Side-chain substitutions in a minibinder against a CHRD domain-containing protein

A histidine on a β-strand, with nonpolar side chains and an arginine nearby, marks the binding site on the target, a CHRD domain-containing protein from Bacteroidota. An 82-residue minibinder covers this site mainly with its second and third helices. All structures and changes in binding are computed from modelled interfaces, and none is measured.

Target sequence: MDITIMRKLWVFVLLSAFTACQENENALSNLTGNEVTYALQAGSVYPVSGSVTIKERKDGAAQIVVTLSGTEGNLLHPVHLHLGDIATPDAEIAALLNPVKGNTGTSETTLEMLADETPITYEALIALNACIKVHLADSGPDRDIILAGGNIGSAHINDSGRSRIEFGVCKSE

Starting binder: QSPLHHFMAENFTSSDLEEMYDVQYSQMYNAFEEKIKGLSGKDKKKAEKEFKKQQKELLHAFARLIKIIMKLRKEKGIRGNQ

Predicted starting complex, target first:
Amino acid sequence: MDITIMRKLWVFVLLSAFTACQENENALSNLTGNEVTYALQAGSVYPVSGSVTIKERKDGAAQIVVTLSGTEGNLLHPVHLHLGDIATPDAEIAALLNPVKGNTGTSETTLEMLADETPITYEALIALNACIKVHLADSGPDRDIILAGGNIGSAHINDSGRSRIEFGVCKSE
Amino acid sequence: QSPLHHFMAENFTSSDLEEMYDVQYSQMYNAFEEKIKGLSGKDKKKAEKEFKKQQKELLHAFARLIKIIMKLRKEKGIRGNQ
């Protein structure tokens, strides 16, 4: 049996059906059940959008689940948490998250500390003035392309006063 | 604080450090994907556990580096993460 063909078909079928059950919220009793979901809007001509769900762990840390529609292929799309509103140019990095896999459109990060090594809890994260940006590529010119993004925490309040959201650019040089 | 850290603070932005992390993550992930080809059951779970450990170690190393560099940039009055 060709493992490459099975990998494409089985990974999608098994991941969609089995991954949703494999790390279910109560299998290890590691989640409290509290969660918040934020929209991630397309940031480029690529029709990619979705959501980020921040889930509270029993140890107080956060589990961050990014789910995107419209991704494809064997690409990794870097995911960054930045301080401030998503329209802020040159926003400071708050945390590095696991990239989205193009073939599943998902990523999952357990976040215990920010980039400055400050411990962070679920409660602090959902109050943080921050945004998430998903990059098209890990390097080169395509890294500057924001595939999807959105405000979280206290920055999310800013969305209600806008007709559209402009994404601030991070210089890559 | 070493001369290397001062050099990096003057020449590397937060975006540069993020790129370094992302490239290293991609290399590590690609090696992991190659390693698990043909693995199943217990062997695959062992490889997955090792990858999660490597990912955590990579994140912690970059968190420390970013903390040092961003602190030095602020002390030097260098604007934002340009």

Each variant is built on the template, meaning the best design so far, and compared with it. Substitutions are always in the binder.

The first variant has aspartate in place of Glu19, a second-helix residue lying against target Ser139 and Arg143. Predicted affinity stands below that of the template. Asp19 forms a salt bridge with Arg143, but the binder shifts and its Asp22 loses a bridge to the same arginine. The shorter side chain may gain its pairing at its neighbour's expense.

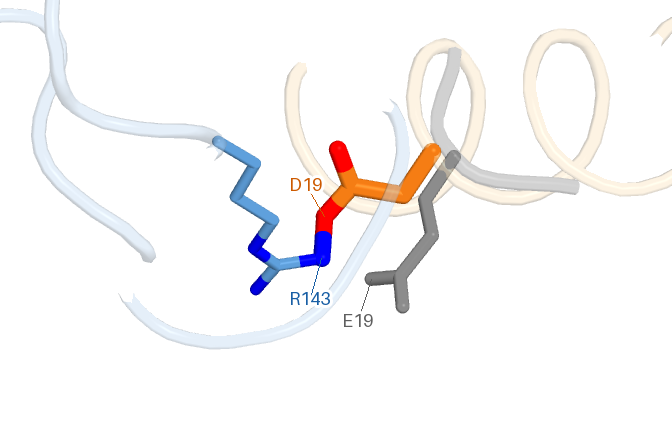
Aspartate in place of Glu19 beside target Arg143, with the old binder overlaid on the new pose, the old side chain gray, the new one orange and target residues blue. The close-ups each come from a single predicted structure, whose polar contacts are dashed; a bond that most other predictions lack is treated as absent in the text.

The next variant combines asparagine in place of Glu18 with arginine in place of Glu19. Glu18 hydrogen-bonds to target His80 and touches Ile93 and Leu96, while Glu19 adjoins Arg143. Modelled binding trails the template's by far. No reliable placement emerges, so repulsion between the arginines is only a possibility, and neither substitution can be blamed alone.

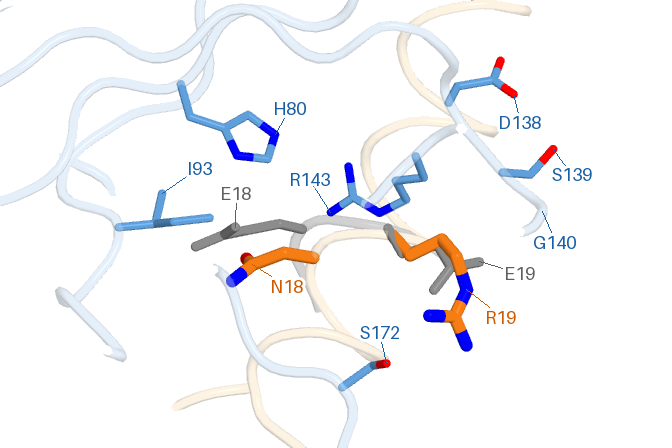
Asparagine and arginine in place of Glu18 and Glu19, with target His80, Ile93, Ser139 and Arg143.

Histidine in place of Asp22 alters a residue that hydrogen-bonds to target His80, pairs with Arg143 and touches Pro78 and Asp138. This variant is predicted to engage the target much less strongly than the template does. Its position on the target is uncertain, but a bulky, mostly neutral ring probably cannot reproduce the compact carboxylate's interactions.

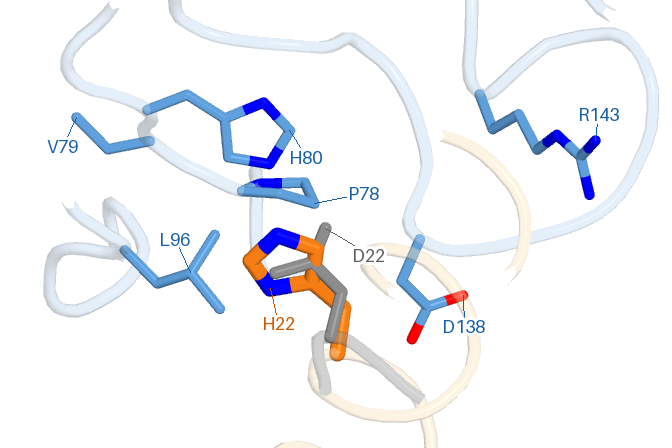
Histidine in place of Asp22, with target Pro78, His80, Asp138 and Arg143.

Aspartate goes in place of Ser14, which only grazes target Ile93 from the start of the second helix. The modelled complex seems far more tightly bound, and this variant becomes the template. Asp14 rests against Ile93 and hydrogen-bonds to its backbone, while the binder shifts and its Glu18 gains a hydrogen bond to target His82. Fuller contact with the loop and the adjusted seating may both contribute.

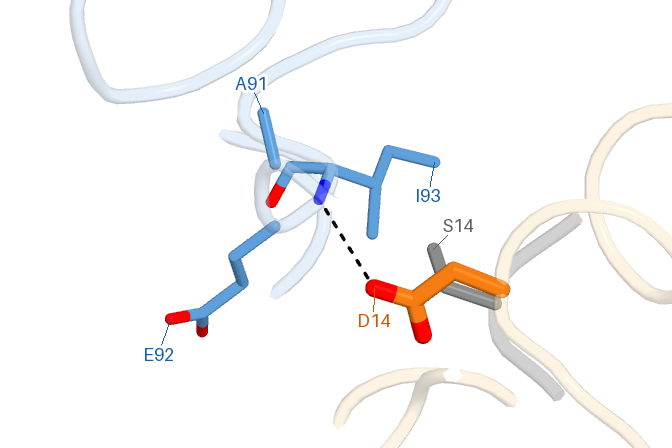
Aspartate in place of Ser14, beside target Ala91, Glu92 and Ile93.

Phenylalanine in place of Lys67 changes a third-helix residue that touches target Asp116 and forms a salt bridge with Glu117. The resulting design is expected to be about as tight a binder as the template, which is kept. The ring touches both acids without the bridge, and binder Asp14 loses its bond to the Ile93 backbone. Neither interaction appears indispensable.

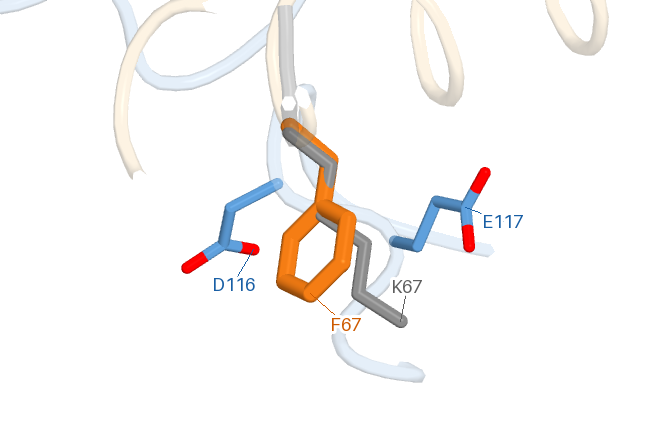
Phenylalanine in place of Lys67, beside target Asp116 and Glu117.

Tyrosine is put in place of Ser26, a second-helix hydrogen-bonding partner of target Asp138. Computed affinity stands roughly level with that of the template, which stays. Tyr26 lies against target Leu76 and Asp138, but the hydrogen bond disappears and binder Val23 leaves Asp138, suggesting an even trade.

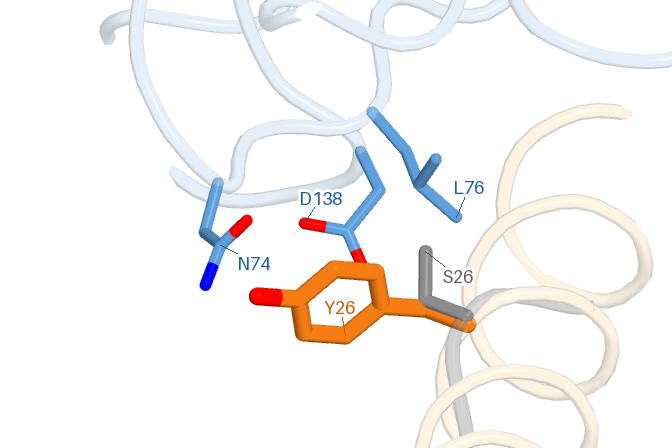
Tyrosine in place of Ser26 near target Asn74, Leu76 and Asp138, with the old binder overlaid on the new pose.

Glutamate in place of His60 comes with glycine in place of Arg64. From the third helix, His60 contacts target Met113 and Arg64 just reaches Glu117. Predicted binding resembles the template's, and the pair is not retained. Both new residues merely brush Glu117, so the Met113 contact probably adds little.

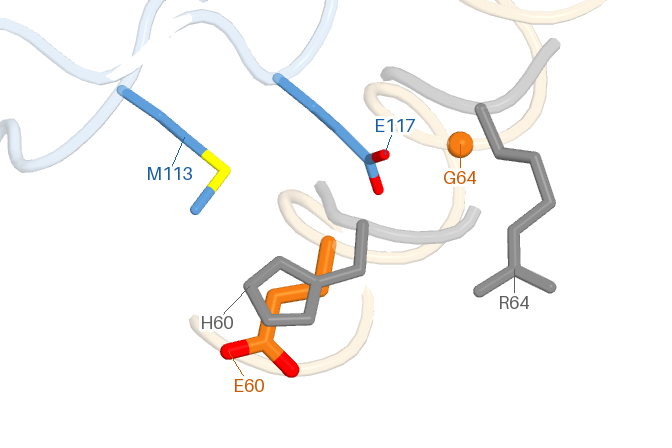
Glutamate and glycine in place of His60 and Arg64, with target Met113 and Glu117.

Tyrosine in place of Arg64 alters the same marginal contact with target Glu117. The variant is predicted to engage the target about as strongly as the template does, and is set aside. Binder Tyr64 and Ala63 both settle against Glu117, but covering a charged loop residue apparently brings little reward.

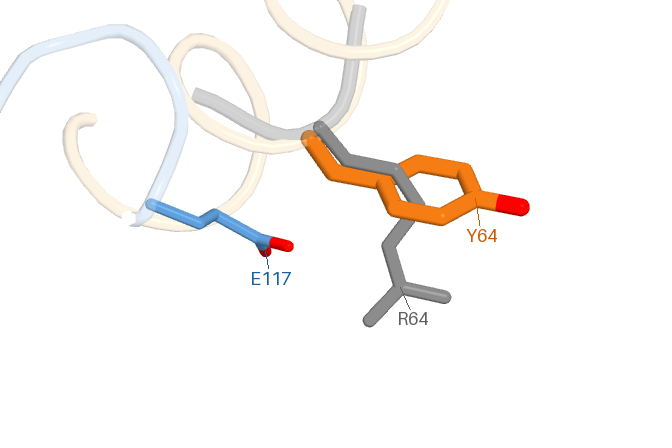
Tyrosine in place of Arg64, beside target Glu117.

Glutamate goes in place of Gln55, a third-helix residue in faint contact with target Asn98. The computed complex seems more tightly bound, making this the template. Glu55 forms a salt bridge with target Lys101. Binder Tyr21 also gains hydrogen bonds to target Asn98 and the Leu97 backbone, and binder Tyr25 to Lys101. The added charge plausibly draws this loop against both helices.

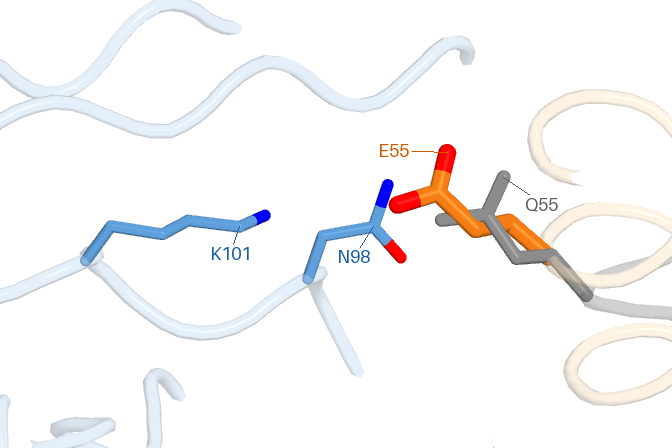
Glutamate in place of Gln55, with target Asn98 and Lys101.

Lysine in place of Ser15 is paired with threonine in place of Tyr29, both on the second helix. Ser15 skims target Arg143, Cys170 and Ser172, whereas Tyr29 leans on Leu76 and Lys101. The result is a far looser predicted binder than the template. Although Lys15 pairs with target Asp144, Thr29 reaches only Leu76, and binder Tyr21 and Tyr25 lose their new hydrogen bonds. Removing the ring may leave the Lys101 loop unsupported, though the two substitutions are not separated.

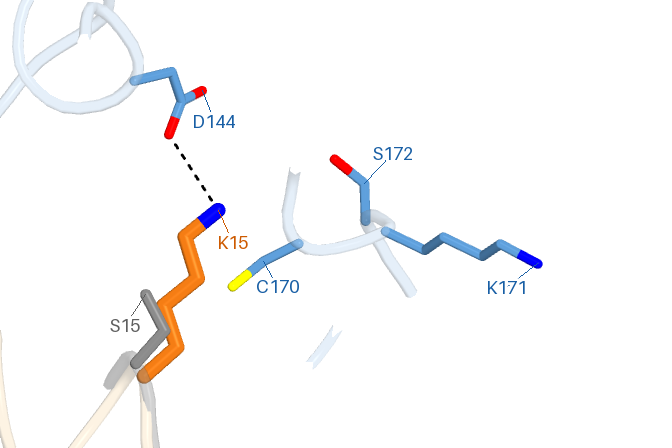
Lysine in place of Ser15, with target Asp144, Cys170, Lys171 and Ser172.

Arginine in place of Asn81 changes a binder loop residue that touches target Asp90 and hydrogen-bonds to its backbone. Expected affinity stands about level with that of the template, which is kept. Arg81 hardly meets target Asp90 or Glu92, implying that this peripheral contact matters little.

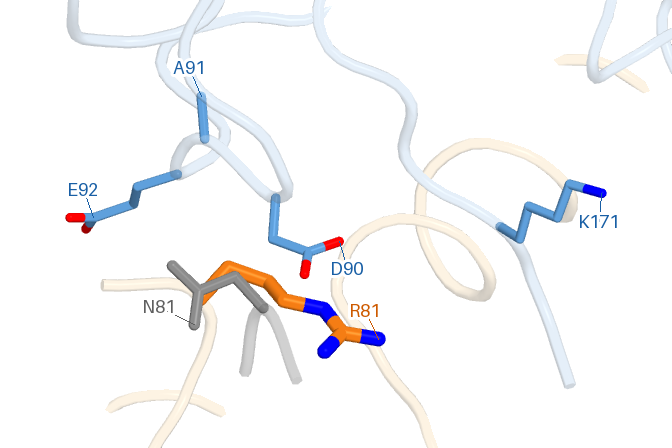
Arginine in place of Asn81, with target Asp90, Ala91, Glu92 and Lys171.

Asparagine in place of Asp14 accompanies arginine in place of Leu59. Asp14 bonds to the backbone of target Ile93, and Leu59, on the third helix, sits against target Leu96. Modelled binding surpasses the template's, and both substitutions are carried forward. Asn14 still touches Ile93, without the bond, while Arg59 lies along target Thr109 and hydrogen-bonds to Asn98 and the Thr110 backbone. Binder Ile66 gains contact with Ile93, though binder Tyr21, Tyr25 and His60 lose hydrogen bonds. Arginine's reach toward polar groups may outweigh these losses, but its effect is not isolated.

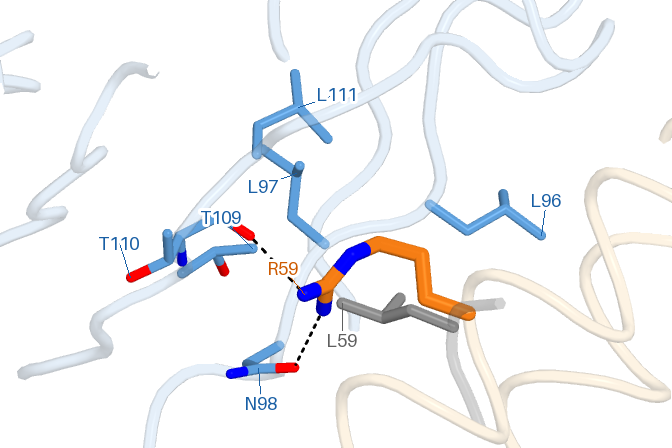
Arginine in place of Leu59, among target Leu96, Asn98, Thr109 and Thr110.

Aspartate in place of Asn14 is combined with arginine in place of Asn81, where the asparagines touch target Ile93 and Asp90, respectively. The variant is computed to engage the target about as strongly as the template does, and is not adopted. Asp14 touches Ile93 without a hydrogen bond. Arg81 bonds to the Asp90 backbone and the backbone of binder Ser15 to target Arg143, while binder Ile66 leaves Ile93. Negative charge at position 14 thus seems unnecessary.

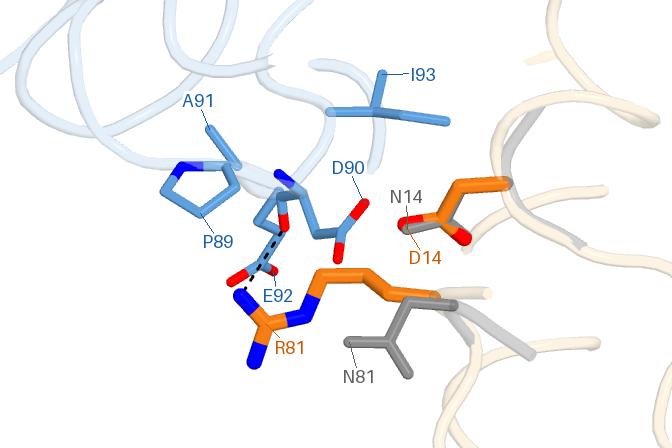
Aspartate and arginine in place of Asn14 and Asn81 along target Pro89 to Ile93, with the old binder overlaid on the new pose.

Leucine goes in place of Asp22, which still bonds to target His80 and Arg143. The predicted complex seems far more loosely bound. Leu22 touches target Pro78, Pro99 and Asp138 but makes neither polar interaction. Binder Glu18 also loses its hold on target His82 and Leu96, and binder Glu19 on Arg143. Together with the histidine variant, this suggests that the site needs the carboxylate.

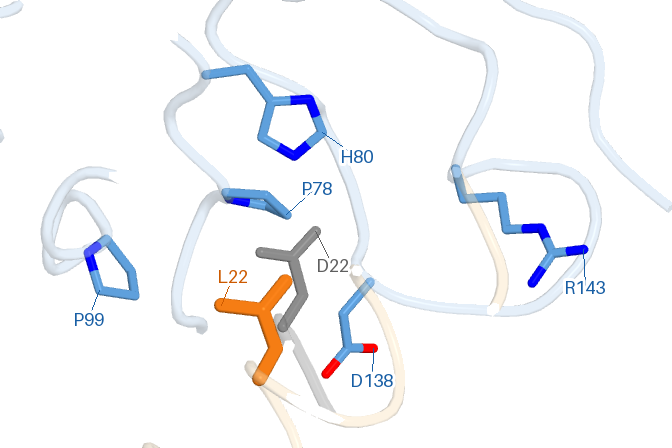
Leucine in place of Asp22, with target Pro78, His80, Pro99, Asp138 and Arg143.

Arginine in place of Lys56 exchanges the third-helix salt-bridge partner of target Glu112. The design is predicted to be about as tight a binder as the template, which stays. Arg56 keeps the bridge and binder His60 regains a hydrogen bond to Glu112, so either positive side chain appears to serve.

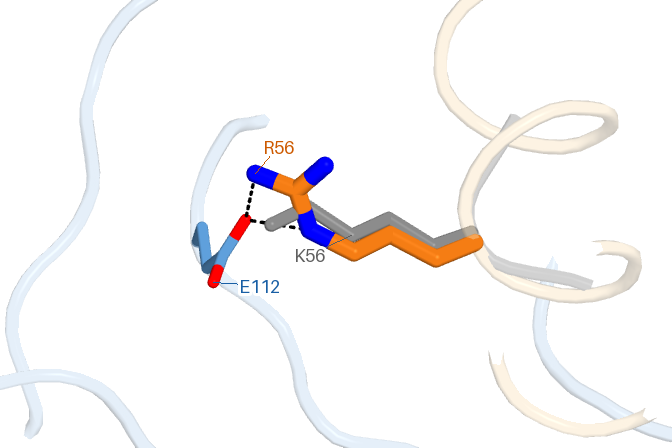
Arginine in place of Lys56, beside target Glu112.

Lysine in place of Glu18 comes with arginine in place of Val23. Glu18 touches target His80, Ile93 and Leu96 and hydrogen-bonds to His82, while Val23 meets Asp138. Computed affinity stands about level with that of the template, and the pair is not kept. Lys18 preserves the glutamate's contacts and pairs with target Glu173. Arg23 hydrogen-bonds to target Ser139, which binder Glu19 no longer touches. Length and a polar tip may count for more than charge at position 18.

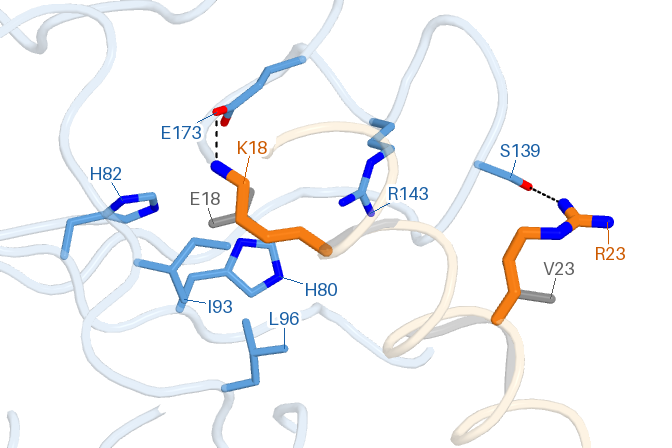
Lysine and arginine in place of Glu18 and Val23, with target His80, His82, Ser139 and Glu173.

The best design overall has asparagine in place of Ser14, glutamate in place of Gln55 and arginine in place of Leu59. Its interface is modelled with confidence, and its predicted binding far exceeds that of the starting binder.

Final binder: QSPLHHFMAENFTNSDLEEMYDVQYSQMYNAFEEKIKGLSGKDKKKAEKEFKKQEKELRHAFARLIKIIMKLRKEKGIRGNQ

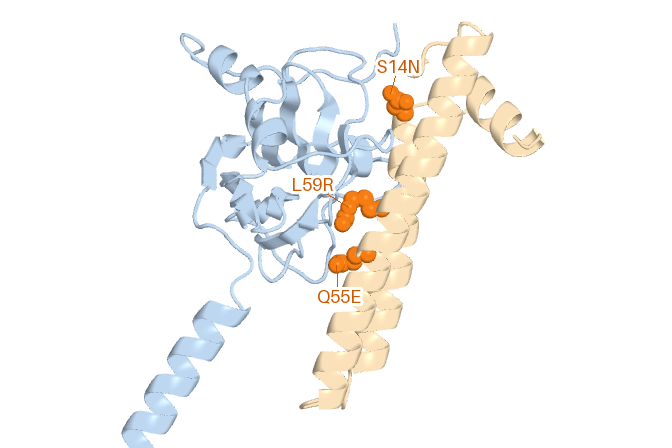
The whole final complex, with the target pale blue, the binder pale orange and side chains that differ from the start as orange spheres.

The predictions favor a second helix that presents Asp22 to target His80 and Arg143, supported by a long polar side chain at position 18 and glutamate at 19. At binder position 14, they prefer aspartate or asparagine against target Ile93. Binder Tyr21, Tyr25 and Tyr29 cover target Leu76 and the stretch from Leu96 to Lys101. On the third helix, the favored design offers Glu55 to target Asn98 or Lys101, Arg59 (tested only alongside a change at 14) to Asn98 and Thr110, and nonpolar Phe62 and Ile66 to Leu96 and Ile93.

Binder positions 23, 26, 56, 60, 64, 67 and 81 accept the substitutions tried without predicted gain. The changes to avoid are histidine or leucine at 22, a shorter acid at 19, asparagine at 18 together with arginine at 19, and lysine at 15 together with threonine at 29.